Biochemist: The target is a BRCT domain-containing protein from Ligilactobacillus salivarius, possibly just one domain: MTFKNKCVVFTGSLQSMLRKDAIEKINAAGGIVKNYVSRETDYLVIAPRQLDMFEEERKSKKQIAAEKINMNGGEIKIISEEKFLSMLK

The starting minibinder has 65 residues: SLKEIIIAAEKNLELTDKEEDEFFDLVMDLVEENEAASEYMKKVLNGNLSSEEFIKAFIEIAKSL

Co-folded model of the target and the binder:
Amino acid sequence: MTFKNKCVVFTGSLQSMLRKDAIEKINAAGGIVKNYVSRETDYLVIAPRQLDMFEEERKSKKQIAAEKINMNGGEIKIISEEKFLSMLK
Amino acid sequence: SLKEIIIAAEKNLELTDKEEDEFFDLVMDLVEENEAASEYMKKVLNGNLSSEEFIKAFIEIAKSL
């Protein structure tokens, strides 16, 4: 399993499973999930956001925070839901 | 809204996925506008907080404003 000793953060609503189910799978693999992005974050998983019909699609503040950390020497891997699912196999 | 999300987090630390994302968005907005929140967030970025501890810490900051 690829999540052992890894810190994962989710943003958006996973289409494949409930976030709590994804958390359980990551915990079972020896990883952890946080609800905030930090320098300890290894993966940020991006799923589609629910948008009001009047809202424009924008980067989440979690993604912006991860990108800022990476610009300052961080190594957060920003991955799609599809990539996340492939890593769970 | 900000007030509603804070109240929900205070009474029930189990937020929906959308509420968690909105909570983080509000935290980052406050960090951009408030020096005390910004200094606290720098410590959070380097610390080992649980998700529950993160929520509780920010609720206390927001209530002090």

How does it sit?

Structural biologist: Both the structures and each change's effect on binding are computed, not measured. The binder's second helix presents Asp17, Glu20, Asp21, Asp25, Asp29 and Glu32 to a basic patch formed by target Arg19, Lys61 and Lys62. Binder Phe24, Leu49 and Phe54 gather around target Tyr36, while binder Ser51 hydrogen-bonds to target Asn35. This is our first parent, meaning the best design so far, against which each mutant is compared.

Biochemist: What happens with glutamine in place of Glu20 and serine in place of Asp25?

Structural biologist: The mutant ranks far worse, so the parent stays. Glu20 forms a salt bridge with target Arg19, and Asp25 hydrogen-bonds to the backbone of target Lys61. The mutant cannot be placed reliably, perhaps because it loses negative charge facing the basic patch.

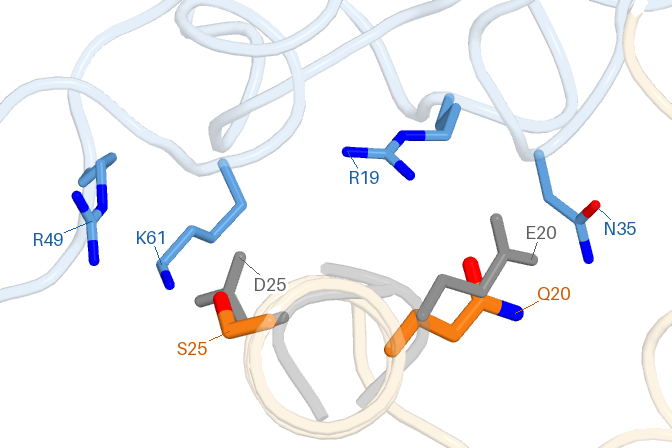
Gln20 and Ser25 are overlaid on the parent's pose near target Arg19 and Lys61, with old side chains gray, new ones orange and target residues blue. In every panel, a dashed line is a polar contact in that particular model; the text goes by what most predictions agree on, which may be fewer bonds.

Biochemist: And serine in place of Gly47, with methionine in place of Leu49?

Structural biologist: Predicted affinity is essentially unchanged, and neither is kept. In this binder loop, Ser47 only grazes the target. Met49 preserves leucine's packing against target Tyr36 and its hydrogen bonds to target Lys34 and Tyr36, which use the binder's backbone.

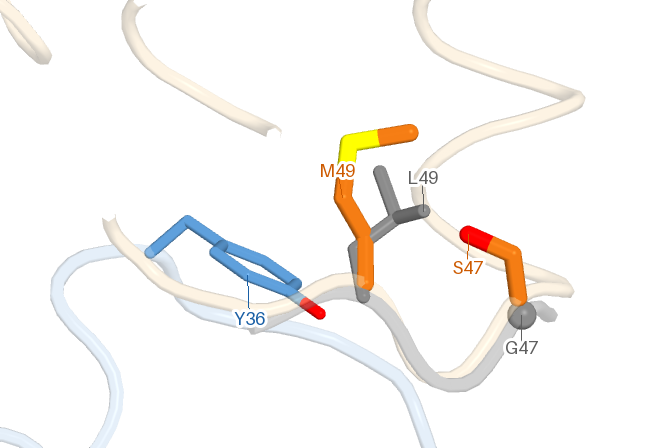
Ser47 and Met49 are shown with target Tyr36.

Biochemist: How about aspartate in place of Glu20 and glycine in place of Ala57?

Structural biologist: This mutant outperforms the parent by a wide margin in silico and replaces it. Asp20 pairs with target Lys62 as well as Arg19. Binder Asp17 and Asp21 gain hydrogen bonds to target Ser13 and Thr11, respectively, though binder Asp21 and Glu32 lose their bridges to target Arg19 and Lys61. The shorter acid may seat the helix better, but Gly57 in the fourth helix could contribute despite lacking steady target contact.

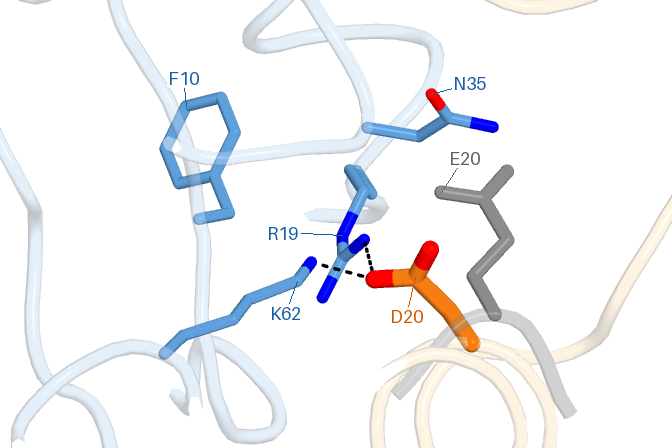
Aspartate in place of Glu20 is shown with target Arg19 and Lys62.

Biochemist: What about glycine in place of Lys18 and asparagine in place of Gly47?

Structural biologist: It ranks about level, so the parent stands. Lys18's salt bridge to target Glu55 and Gly47's backbone bond to target Lys34 disappear. Nearby contacts rearrange, possibly compensating: binder Asn48 now bonds to that lysine, and binder Leu45 rests against target Tyr36 and Ser38.

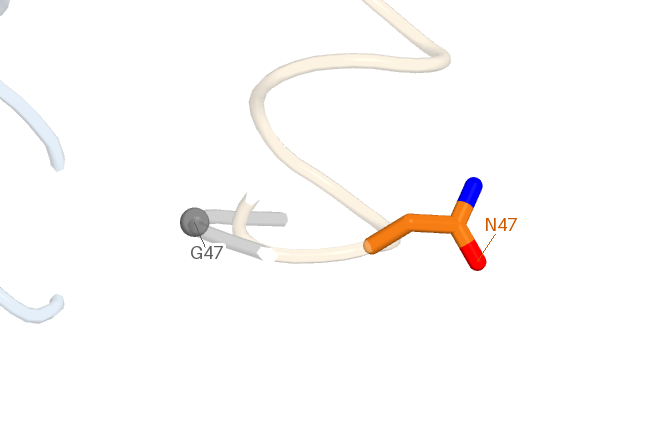
Asparagine in place of Gly47 is shown with the parent overlaid on the mutant's pose.

Biochemist: And glutamate in place of Asp17, with tryptophan in place of Lys42?

Structural biologist: Predicted affinity decreases, and both are dropped. Glu17 keeps aspartate's contacts with target Ser13 and Arg19. In the third helix, Trp42 loses lysine's glancing contact with target Arg39, and binder Asn46 stops hydrogen-bonding to that arginine. Either change could be responsible.

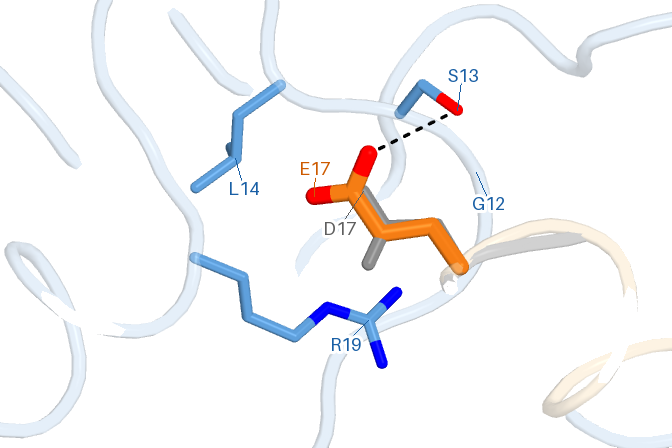
Glutamate in place of Asp17 is shown with target Ser13 and Arg19.

Biochemist: What comes of tryptophan in place of Asp20 and histidine in place of Gly47?

Structural biologist: By the model, this mutant is far less likely to bind, and it is discarded. The parent's Asp20 bridges target Arg19 and Lys62, and Gly47 bonds to target Lys34, whereas the mutant has no dependable docking. A bulky, uncharged ring probably suits those positive charges poorly.

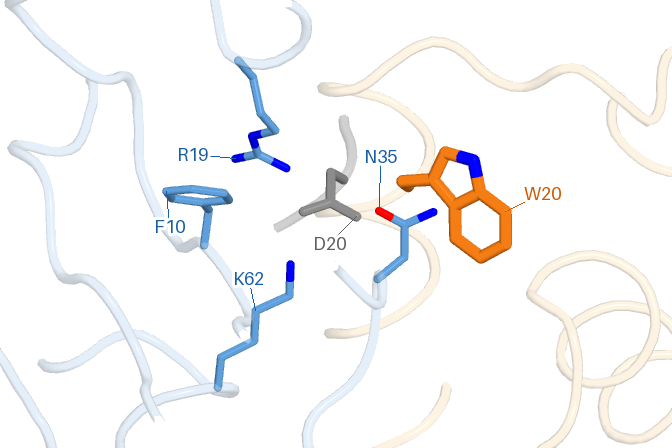
Tryptophan in place of Asp20 is shown with target Phe10, Arg19 and Lys62.

Biochemist: How about tyrosine in place of Phe24 and aspartate in place of Asn46?

Structural biologist: It ranks better and becomes the parent. Tyr24 retains phenylalanine's packing against target Tyr36, Lys61, Lys62 and Ala65, while Asp46 turns a hydrogen bond with target Arg39 into a salt bridge. The charge pairing is a plausible reason, though this mutant cannot separate the changes.

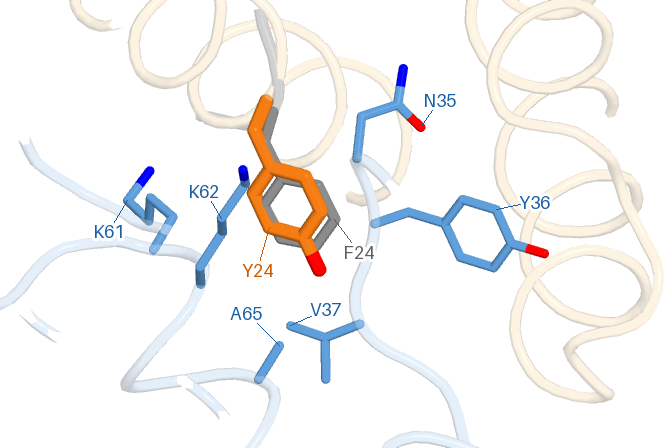
Tyrosine in place of Phe24 is shown with target Tyr36, Lys61, Lys62 and Ala65.

Biochemist: And glutamine in place of Asp20, with methionine in place of Gly47?

Structural biologist: Predicted affinity decreases sharply, so neither is kept. Neutral Gln20 forfeits the bridges to target Arg19 and Lys62, and binder Asp17 lets go of target Ser13. Met47 loses glycine's backbone bonds to target Lys34 and Tyr36. Since other mutants tolerate replacing Gly47, I suspect mainly the missing acid.

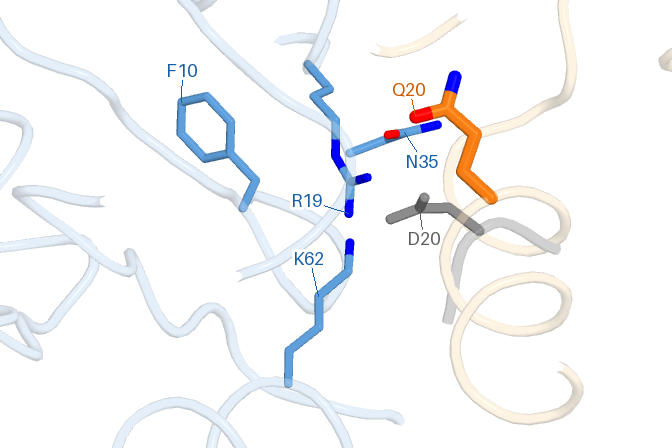
Glutamine in place of Asp20 is shown with target Arg19, Asn35 and Lys62.

Biochemist: What does tryptophan in place of Asp17 do alone?

Structural biologist: It underperforms badly in silico and is dropped. Asp17 hydrogen-bonds to target Ser13 and pairs with target Arg19, but with tryptophan no trustworthy complex emerges. Added bulk, lost charge or both may be the cause.

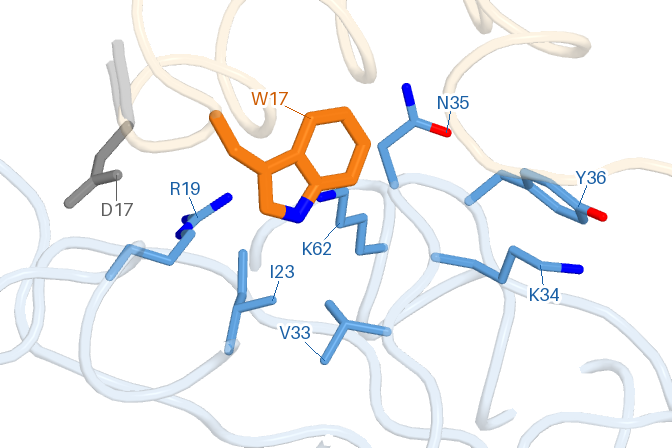
Tryptophan in place of Asp17 is overlaid on the parent's pose, with target Arg19, Lys34 and Tyr36 drawn.

Biochemist: And lysine in place of Leu45?

Structural biologist: That ranks worse, so leucine stays. The main-chain hydrogen bond from this third-helix position to target Arg39 survives, while binder Tyr24 slips off target Ala65. Repulsion from the arginine is conceivable, but the contacts give no clear explanation.

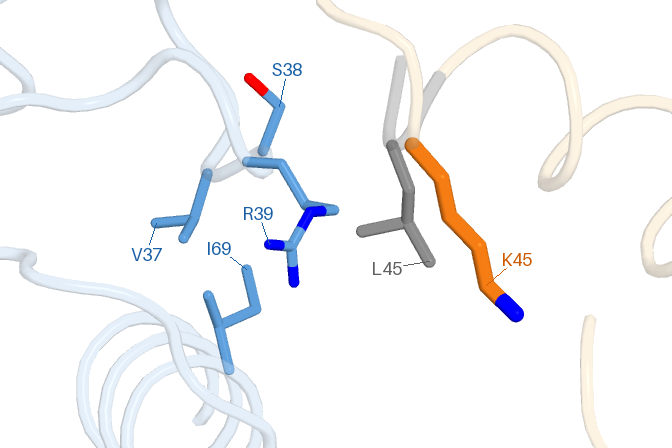
Lysine in place of Leu45 is shown with target Ser38, Arg39 and Ile69.

Biochemist: What about proline in place of Asp17 and glutamine in place of Asp20?

Structural biologist: Binding becomes much less likely, by the model, and the parent remains. Both positions lose their salt bridges, leaving Pro17 lying against target Arg19 and Gln20 hydrogen-bonded to it. Neutral contacts seem poor substitutes here, and proline also gives up the bond to target Ser13.

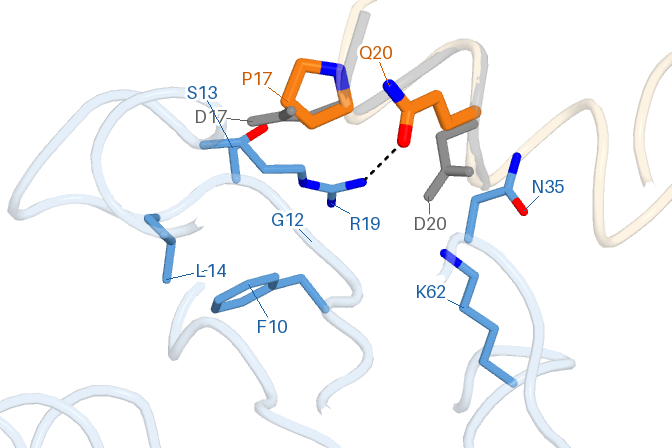
Pro17 and Gln20 are shown with target Ser13, Arg19 and Lys62.

Biochemist: How does threonine in place of Asp46 fare?

Structural biologist: It roughly matches the parent in silico and is not adopted. Thr46 merely brushes target Arg39 and Glu40, so the salt bridge appears dispensable. That hints that Tyr24 matters more in the mutant that introduces both Tyr24 and Asp46.

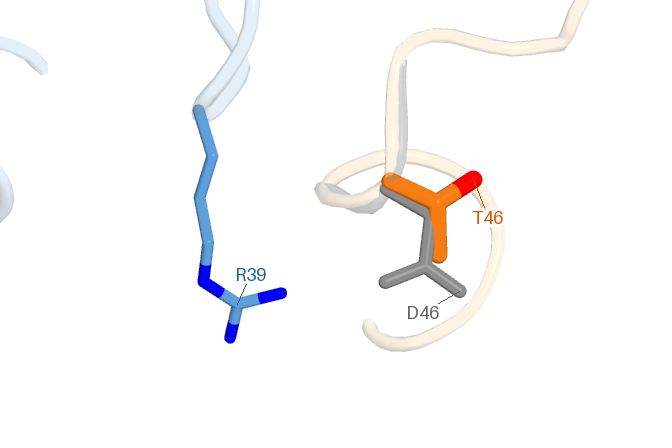
Threonine in place of Asp46 is shown with target Arg39.

Biochemist: And serine in place of Asp21, with glutamine in place of Asp25?

Structural biologist: Predicted affinity falls, so both aspartates stay. Ser21 loses the hydrogen bonds to target Thr11 and the backbone of target Gly12. Gln25 still leans on target Lys61 but lacks this parent's salt bridge to target Arg58. Either loss could account for the result.

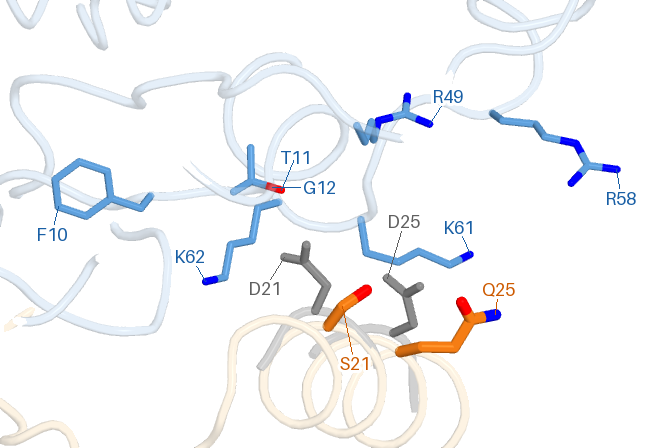
Ser21 and Gln25 are shown with target Thr11, Gly12, Arg58 and Lys61.

Biochemist: What happens with tyrosine in place of Asp17 and asparagine in place of Val44?

Structural biologist: The mutant underperforms in silico and is set aside. Tyr17 spreads over target Phe10, Ser13, Leu14 and their neighbours, bonding to the backbone of target Met17 and Leu18, but sacrifices the bridge to target Arg19. In the third helix, Asn44 loses valine's packing against target Tyr36. Broader contact apparently cannot offset these losses.

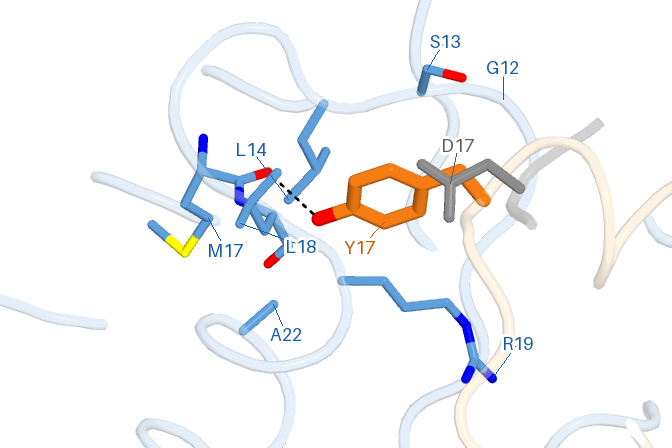
Tyrosine in place of Asp17 is shown with target Ser13, Met17, Leu18 and Arg19.

Biochemist: How about threonine in place of Asp17 and valine in place of Phe54?

Structural biologist: It ranks far worse, and neither carries forward. Thr17 touches target Ser13 and Arg19 without the hydrogen bond or salt bridge. The smaller Val54, in the fourth helix, reaches target Tyr36 but no longer Asn35, and the binder loop loses some contacts with target Lys34 and Tyr36. Weakening both regions together may explain the large drop.

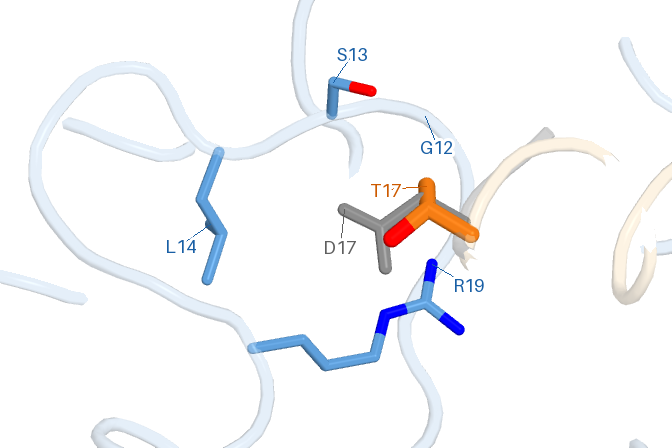
Threonine in place of Asp17 is shown with target Ser13 and Arg19.

Biochemist: And glutamate in place of Ile5?

Structural biologist: Predicted affinity increases, making this the parent. Neither residue at this first-helix position contacts the target steadily, and binder Phe54 loses its packing against target Asn35, so the contacts do not explain the gain. Long-range attraction to the basic patch is one possibility.

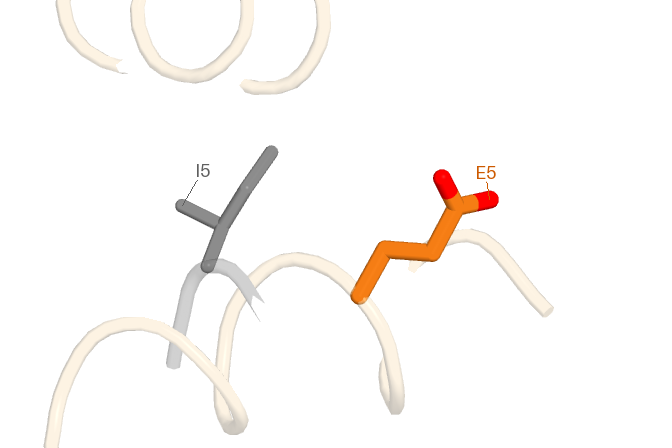
Glutamate in place of Ile5 is shown with the parent overlaid on the mutant's pose.

Biochemist: Which design ranks best overall?

Structural biologist: The one carrying Glu5, Asp20, Tyr24, Asp46 and Gly57 ranks far better than the start and has a confidently predicted interface: SLKEEIIAAEKNLELTDKEDDEFYDLVMDLVEENEAASEYMKKVLDGNLSSEEFIKGFIEIAKSL

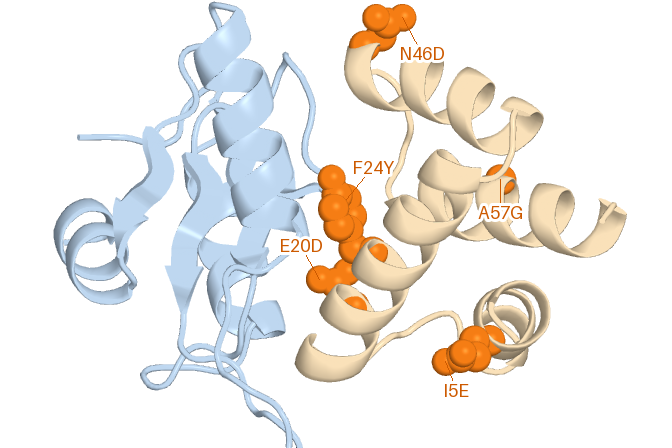
The whole final complex shows the target in pale blue and the binder in pale orange, with side chains that differ from the start as orange spheres.

Biochemist: So what does this target want from a binder?

Structural biologist: The predictions favor short acidic side chains along the second helix: Asp17 for target Ser13 and Arg19, Asp20 for target Arg19 and Lys62, Asp21 for target Thr11 and Gly12, and Asp25 beside target Lys61. They also favor surrounding target Tyr36 with an aromatic ring at binder position 24, here tyrosine, and the hydrophobic binder residues Val44, Leu49 and Phe54. The loop at binder positions 47 and 49 hydrogen-bonds through its backbone and tolerates some substitution, as does position 46.

They disfavor neutral or bulky residues at binder positions 17 and 20, removing the acids at 21 and 25 together, and lysine at 45. Polar or smaller residues at 44 and 54 also look risky. Most of these preferences rest on paired changes, so the pattern of acids on the basic patch and packing around target Tyr36 is firmer than any single residue's share.